# A nanobody against a Bacillaceae aminotransferase domain, one mutation at a time

Target sequence: MQWLANEFLDYGYFQTHIHELQKKLESRCEQLVTSLNNYLHDKVEFTVPHGGIHLWCKVKKDVEEMKLLENAIKRGVIYVPGSVMGSGNGYVRFTYARAREEEIREGVRRFAEALTSLKK

Starting nanobody: QVQLVESGGGLVQPGGSLRLSCVDSRSIISKYINNWYRQAPGKERELVAALFTAGGPDYADSVKGRFTISRDNAKNTVYLQMRDLKPEDTAVYYCNLVNPYTSSGSPWGQGTQVTVSS

Here is the predicted structure of the unmutated complex.
């Protein structure tokens, strides 16, 4: 019986830790969504994930995928282009789990500059 | 029909304070990202403050330290407390609720005019 009691105590701590992590990820995702709406509201489409650490974004403008990535990298922003993941041209995968919220806001701002600076 | 109603704007001198209010009759503000935007004549609408559901508030650099966003769930109201107002804060201010899971936002209301002039 003591083994089961210790397991329940450990399980309770584990559940609390998972909840805290989920709230942090939710807040970072909220920052990503807010930043996308602020800097890129009419230039991209996206679906907010139901849990997870990635957000898929579709750029509405017809762009050269590798040129956009090059422009973004020059500005300190790295993402996974859709063609690498088997998605169509114009898809971008952002990872938001590793960045602080201020870094997410700045990253989206710089991505918007990279996108806007492309002529066609 | 569900609408957000902004109020509390007006004419103030530089250095003054105003508190804007945004009322939502449907009482969903605690589940949504609560935003304040502003639009000055001839400029694009810009985000001023965001209050997240799972995190703390975020502000535009131009208003940090002067503006505070908050909410009162019992009154279904989002506030923007503005202090040390400057002429460049002159704009129509709008509130907006965004569903953090679908990214859908509420329709824009009429807004409330803030004018800062001597």
């Amino acid at each position: 019986m003591q083994w089961l009691a210790n397991e329940f105590l450990d399980y309770g701590y584990f559940q609390t830790h998972i909840h805290e992590l989920q709230k942090k990820l939710e807040s970072r995702c909220e920052q990503l969504v807010t930043s996308l709406n602020n800097y890129l509201h009419d230039k991209v489409e996206f679906t907010v994930p139901h849990g997870g650490i990635h957000l898929w974004c579709k750029v509405k403008k017809d762009v050269e995928e590798m040129k956009l990535l090059e422009n973004a990298i020059k500005r300190g922003v790295i993402y996974v282009p859709g063609s690498v993941m088997g998605s169509g041209n114009g898809y971008v995968r952002f990872t938001y789990a590793r960045a602080r919220e201020e870094e997410i806001r700045e990253g989206v701002r710089r991505f918007a500059e990279a996108l806007t600076s492309l002529k066609k | 029909q569900v609408q957000l109603v902004e109020s509390g704007g007006g004419l103030v001198q530089p250095g003054g304070s105003l508190r804007l209010s945004c009322v939502d009759s449907r009482s969903i503000i605690s589940k949504y990202i609560n935003n304040w935007y502003r639009q000055a004549p001839g400029k694009e609408r810009e985000l001023v403050a965001a209050l997240f559901t799972a995190g703390g508030p975020d502000y535009a650099d131009s208003v940090k330290g002067r503006f505070t966003i908050s909410r009162d769930n019992a009154k279904n109201t989002v506030y923007l407390q503005m202090r040390d107002l400057k002429p460049e804060d002159t704009a129509v201010y709008y509130c907006n609720l965004v569903n953090p899971y679908t990214s859908s936002g509420s329709p824009w209301g009429q807004g409330t005019q803030v004018t800062v002039s001597s």

The target was an aminotransferase class I/class II large domain-containing protein from Bacillaceae, possibly represented here by a single domain. The site included helical residues from K23 to N38, along with E101 and R105, also in helices. Beside these lay the strand E45, F46 and T47, and the loop residues H41 and V48 to G51.

Every structure and every effect on binding described here came from computation, not from experiment. Residues are numbered sequentially along each chain, without an antibody numbering scheme. All mutations were made in the nanobody, each in the best design so far, called the parent sequence. The starting design had no reliably modelled pose on the target.

## 1. A54->S

A54, in CDR2, had no contacts that could be assigned. Next to the parent sequence, the A54->S mutant was predicted to bind the target less well. It also lacked a reliable pose, so the cost of the added hydroxyl had no structural explanation. Alanine stayed.

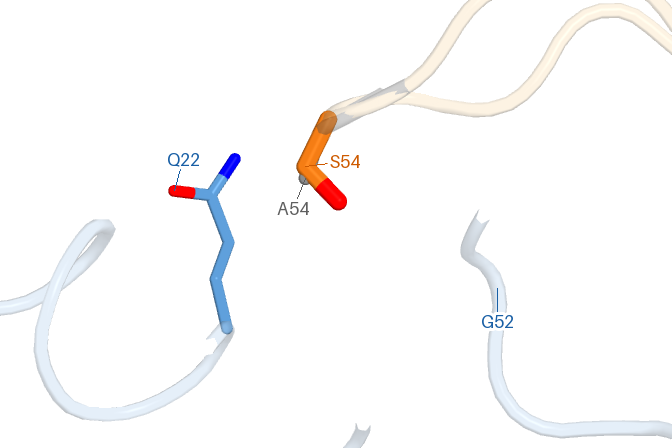
A54->S near target Q22 and G52, with the old binder laid onto the new pose, the old side chain in gray, the new one in orange and target residues in blue. Dashes in these pictures mark polar contacts in a single prediction; the discussion ignores those that don't recur across predictions.

## 2. T102->I

T102, in CDR3, likewise had no known partner. T102->I yielded a looser predicted binder. Isoleucine kept the branched shape of threonine while giving up its hydroxyl, but with neither design placed reliably, the loss could not be traced to a contact. The mutation was dropped.

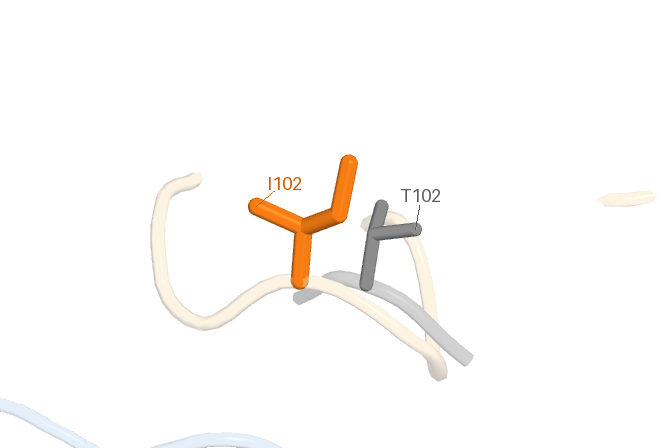
T102->I, with no target residue close enough to be drawn.

## 3. T102->Y

The same unplaced threonine was next exchanged for an aromatic residue. When T102->Y was applied, binding was expected to strengthen. A pose now emerged, with Y102 grazing target F46. The broad ring may have helped CDR3 settle beside the target strand, although so light a contact hardly explained the gain. This mutant became the parent sequence.

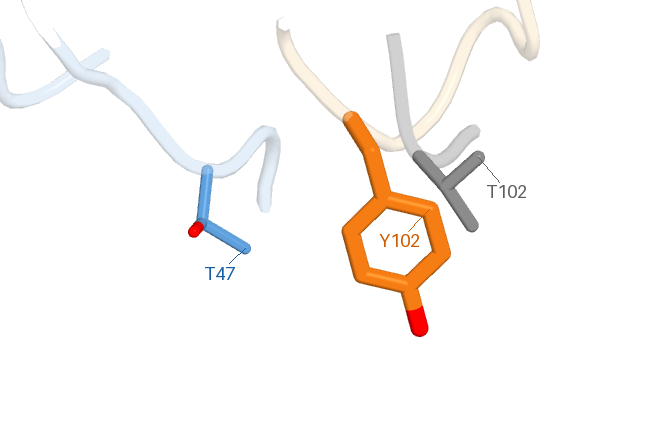
T102->Y beside target T47.

## 4. G55->L

G55, in CDR2, lay lightly against target S27 and E30. Compared with the parent sequence, the G55->L mutant was predicted to bind far worse, and it could no longer be placed with confidence. A side chain probably had little room so near the helix, or the loop needed a backbone conformation that favors glycine. G55 was retained.

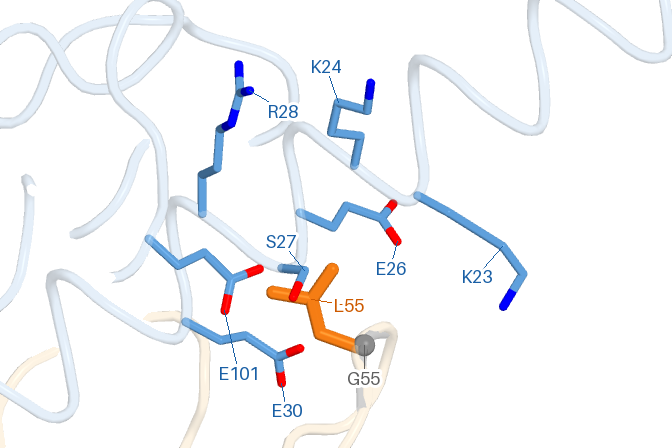
G55->L, with the mutant laid onto the earlier design's pose, near target K23, K24, E26, S27, R28, E30 and E101.

## 5. A54->V

In the parent sequence, A54 rested on target E26 and hydrogen-bonded through its backbone to target E30. A54->V yielded a much looser binder in the prediction, with no dependable pose. Since serine had also fared poorly, the position seemed to suit a bare methyl group, which would let the backbone approach E30. Valine was rejected.

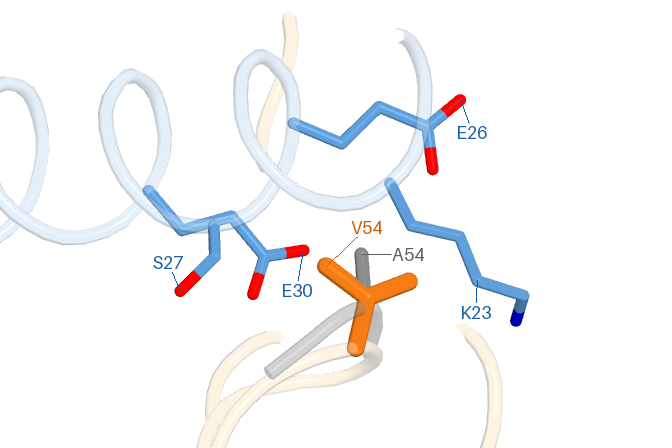
A54->V beside target K23, E26, S27 and E30.

## 6. Y101->R

Y101, in CDR3, lay against target H50. With Y101->R, binding was expected to tighten. R101 kept the H50 contact and added a hydrogen bond between its backbone and that of target V48. The gain plausibly came from this closer approach of the main chains, which a flexible side chain might permit more readily than a ring. Arginine was carried forward.

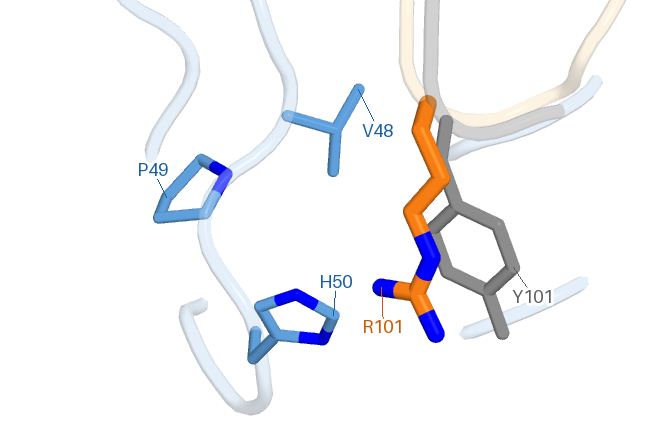
Y101->R beside target V48, P49 and H50.

## 7. N99->H

N99, in CDR3, made no consistent contact with the target. Relative to the parent sequence, the N99->H mutant was predicted to bind better. H99 itself only brushed target V33, but farther along the loop Y102 came to rest on target T47, and S103 formed a hydrogen bond to the backbone of target F46. Histidine therefore seemed to act indirectly, by positioning CDR3 along the strand. It joined the parent sequence.

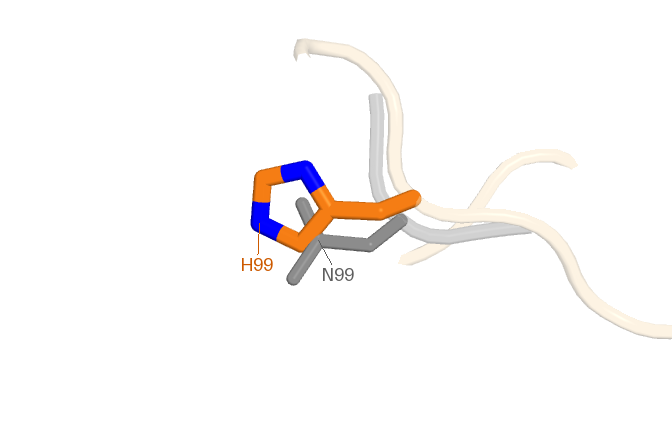
N99->H, with no target residue near enough to be shown.

## 8. D58->S

D58, in CDR2, formed a hydrogen bond to target Q31 and a salt bridge with target R105. D58->S gave a far looser predicted binder. Serine still bonded to Q31 but lost R105, and nanobody T53 no longer leaned on target E30. New contacts from nanobody Y37 and L47 to target N38 and T34, respectively, did not compensate. Losing the link to R105 may have let CDR2 shift on the helix. Aspartate stayed.

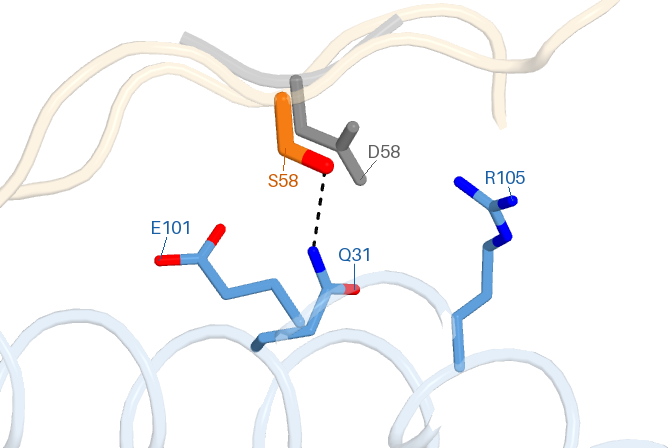
D58->S beside target Q31, E101 and R105.

## 9. R101->W

R101 now lay against target V48 and H50, paired its backbone with V48, and hydrogen-bonded through its side chain to the backbones of V48 and P49. When R101->W was applied, binding was expected to weaken.

Tryptophan touched only H50. Nanobody Y102 lost its contact with target T47, and S103 lost both its contact with target E45 and its backbone pairing with F46, although nanobody F52 gained a contact with target T34. The bulky ring apparently displaced CDR3 from the strand, and it was not kept.

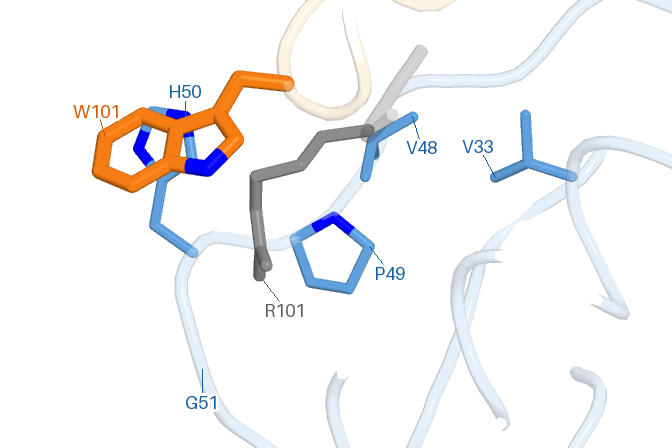
R101->W among target V33, V48, P49, H50 and G51.

## 10. F52->P

F52, in CDR2, covered target E30 and Q31. Beside the parent sequence, the F52->P mutant was predicted to bind far worse, and its pose became uncertain. Proline removed a large nonpolar surface, constrained the backbone and eliminated an amide hydrogen. Any of these changes could have unsettled CDR2. Phenylalanine remained.

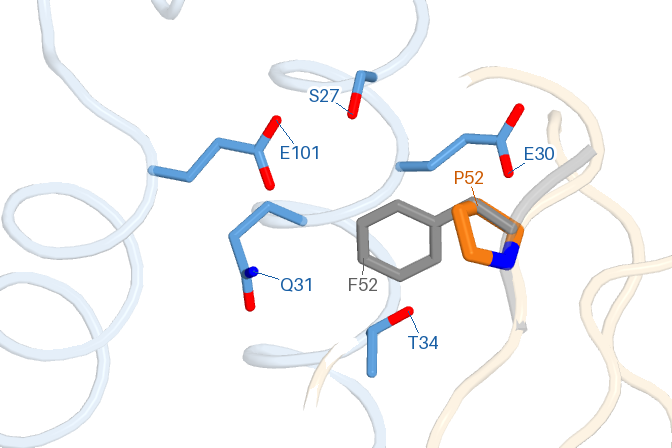
F52->P, with the mutant laid onto the earlier design's pose, near target S27, E30, Q31, T34 and E101.

## 11. D58->T

D58 still linked the nanobody to target Q31 and R105. D58->T yielded a binder predicted to be about equivalent to the parent sequence. Threonine gave up Q31 and the salt bridge but formed a hydrogen bond to R105. Serine had kept the opposite partner and fared much worse, which suggested that reaching R105 mattered more than bonding to Q31 or carrying a charge. With no clear gain, aspartate was retained.

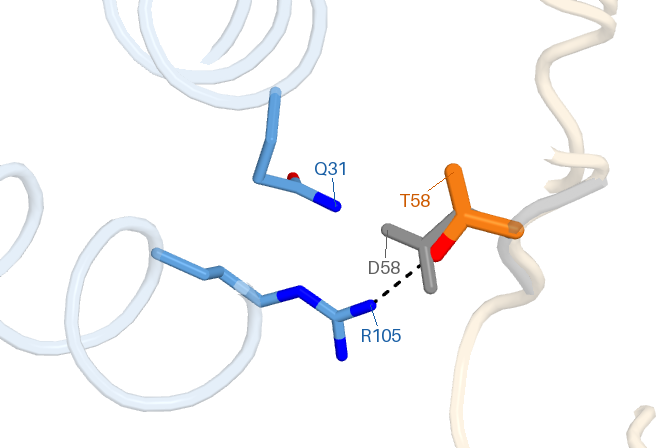
D58->T beside target Q31 and R105.

## 12. P100->Y

P100, in CDR3, sat against target E30. With P100->Y, binding was expected to become weaker. Tyrosine reached target C29 and V48 as well as E30, and nanobody A54 gained a contact with target S27. However, Y102 left target T47, and S103 lost its contact with target E45 and its backbone pairing with F46. Extra local packing seemed a poor exchange for a loop aligned with the strand, so proline stayed.

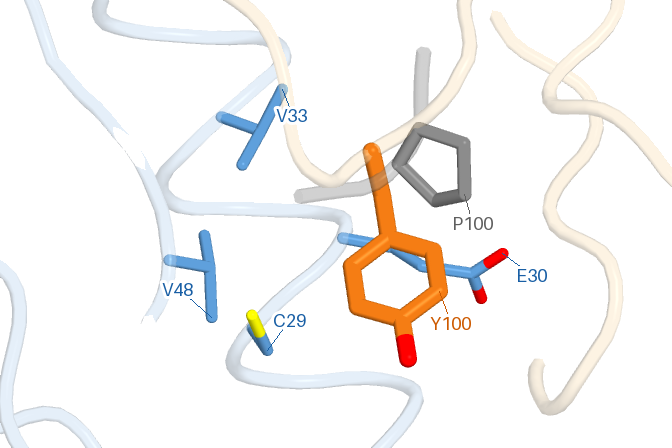
P100->Y among target C29, E30, V33 and V48.

## 13. S103->A

S103, in CDR3, lay against target E45 and F46 and hydrogen-bonded to the F46 backbone through both its main chain and its hydroxyl. Next to the parent sequence, the S103->A mutant was predicted to bind far worse, and no reliable pose remained. Because alanine differs from serine only by the hydroxyl, that group probably helped fasten CDR3 to the strand. The mutation was discarded.

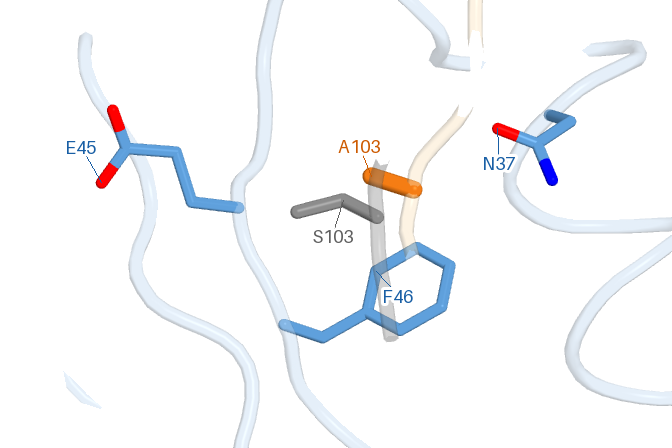
S103->A beside target N37, E45 and F46.

## 14. S103->Y

The same serine, with its two hydrogen bonds to target F46, was then replaced by a residue bearing a more distant hydroxyl. S103->Y yielded a looser predicted binder.

Tyrosine preserved the backbone pairing and the packing against target E45 and F46, but its hydroxyl bonded to the backbone of target H41 instead. Nanobody Y37 and V98 also gained contacts with target N37. The loss was smaller than with alanine, yet the short hydroxyl bond to F46 appeared to be worth more than these replacements. Serine was kept.

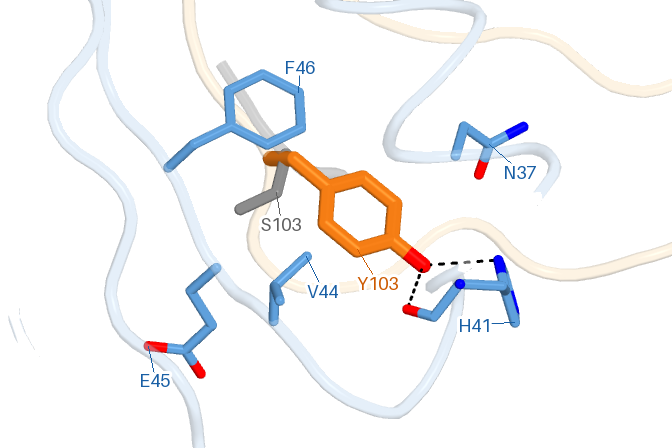
S103->Y among target N37, H41, V44, E45 and F46.

## 15. I33->M

I33, in CDR1, nestled against target E30 and V33. When I33->M was applied, binding was expected to weaken sharply. Methionine touched the same two residues, so the contacts did not explain the result. The more rigid, branched isoleucine may have fitted the helix or supported the neighboring loops better. It stayed in the parent sequence.

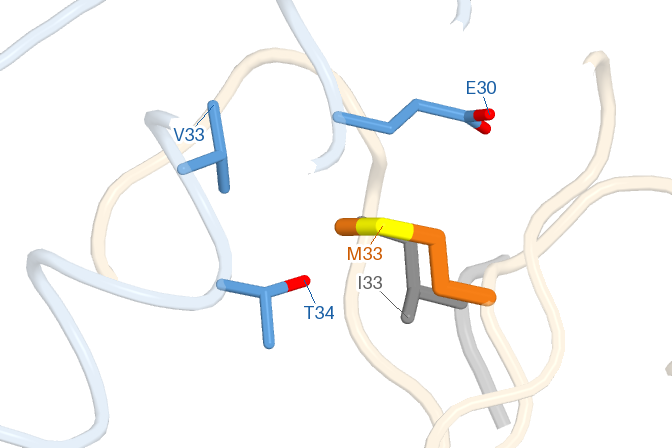
I33->M beside target E30, V33 and T34.

## 16. R101->N

R101 continued to pack against target V48 and H50 and to bond to the backbones of V48 and P49. Compared with the parent sequence, the R101->N mutant was predicted to bind worse. Asparagine kept only H50, and Y102 and S103 lost the same strand contacts as they had with tryptophan. Bulk alone thus could not account for both results, and the shared loss of V48 was a likelier cause. Arginine remained.

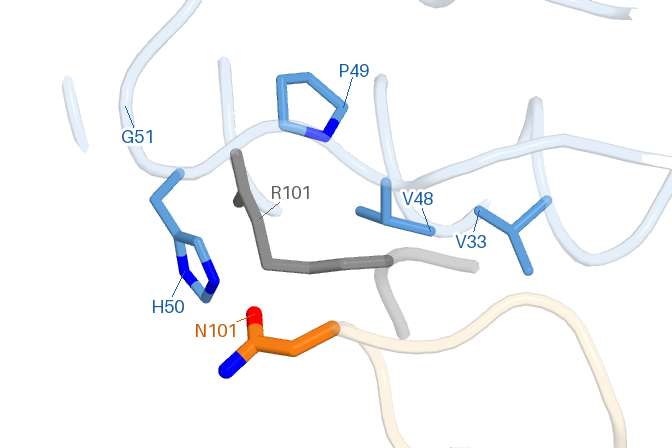
R101->N among target V33, V48, P49, H50 and G51.

## 17. G55->T

G55 was by now only in slight contact with target S27. G55->T gave a much looser predicted binder, without a trustworthy pose. Both a nonpolar leucine and a smaller, polar threonine had now been costly, pointing to a need for glycine's small size or backbone freedom. Glycine was again retained.

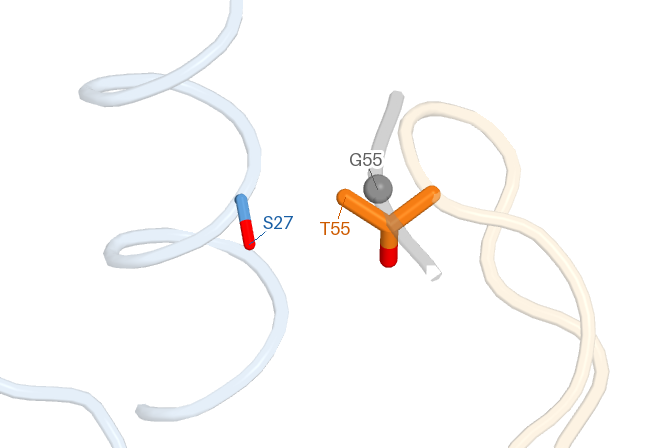
G55->T beside target S27.

## 18. V98->S

V98, at the base of CDR3, just reached target N37. With V98->S, binding was expected to strengthen. Serine made similarly slight contact with N37, so no new interaction accounted for the gain. A smaller, polar group may have been more comfortable near the asparagine, or may have eased the loop's conformation. This mutant became the parent sequence.

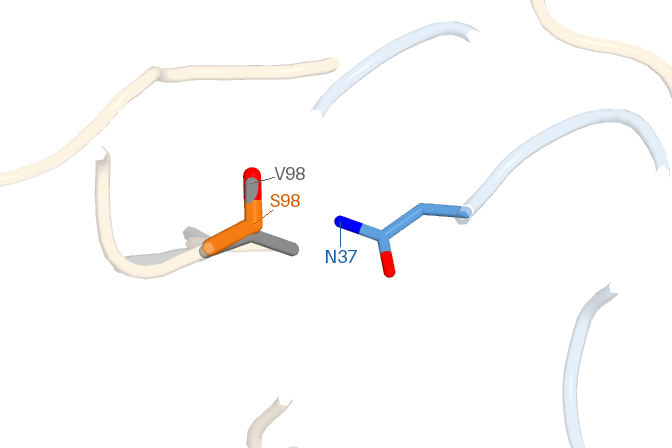
V98->S beside target N37.

## 19. R101->I

In the new parent sequence, R101 still held target V48, P49 and H50. The R101->I mutant was predicted to bind about as well as its parent. Isoleucine lost the side-chain hydrogen bonds and the H50 contact, but it packed against V48 and kept the backbone pairing with it.

Tyrosine, tryptophan and asparagine had all touched H50 without that pairing, and all had fared worse than arginine. Engagement of V48 therefore seemed more important than positive charge. As isoleucine offered no clear advantage, arginine was kept.

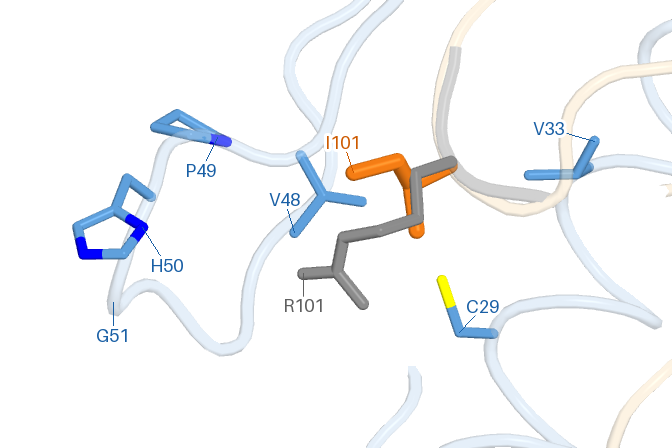
R101->I among target C29, V33, V48, P49, H50 and G51.

## The resulting nanobody

The best design was the mutant of section 18, which carried V98->S/N99->H/Y101->R/T102->Y, all in CDR3. It was predicted to bind far better than the starting nanobody, although its interface was modelled with only moderate confidence.

Final sequence: QVQLVESGGGLVQPGGSLRLSCVDSRSIISKYINNWYRQAPGKERELVAALFTAGGPDYADSVKGRFTISRDNAKNTVYLQMRDLKPEDTAVYYCNLSHPRYSSGSPWGQGTQVTVSS

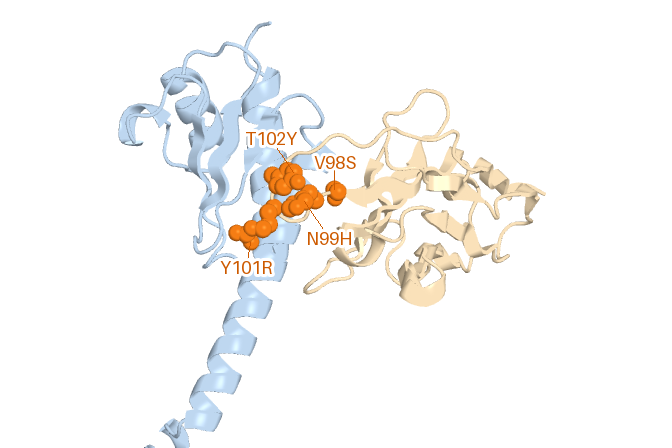
The whole final complex, with the target in pale blue, the nanobody in pale orange and the side chains that differ from the start as orange spheres.

## What this target favored

The predictions favored a binder that held two neighboring surfaces. On the helix, target E30 was the hub, contacted by nanobody I33, F52, T53, A54 and P100, with hydrogen bonds from T53 and the backbone of A54. F52 also covered target Q31 and T34, and framework L47 met target N38. Preferred here were branched isoleucine at 33, phenylalanine over proline at 52, and very small residues at 54 and 55. Position 58 did best with a polar group that reached target R105, whether aspartate or threonine.

Along target E45 to H50, the models favored backbone pairing, from nanobody 101 to target V48 and from nanobody 103 to target F46. Arginine or isoleucine suited 101, tyrosine at 102 rested on target T47, and serine at 103 supplied a short hydroxyl bond. Serine at 98, histidine at 99 and proline at 100 probably helped by shaping the loop.

The predictions argued against enlarging positions 54 and 55, putting methionine at 33, losing the link to target R105 or removing the hydroxyl at 103. They also disfavored added contacts that came at the expense of CDR3's backbone pairing with the target.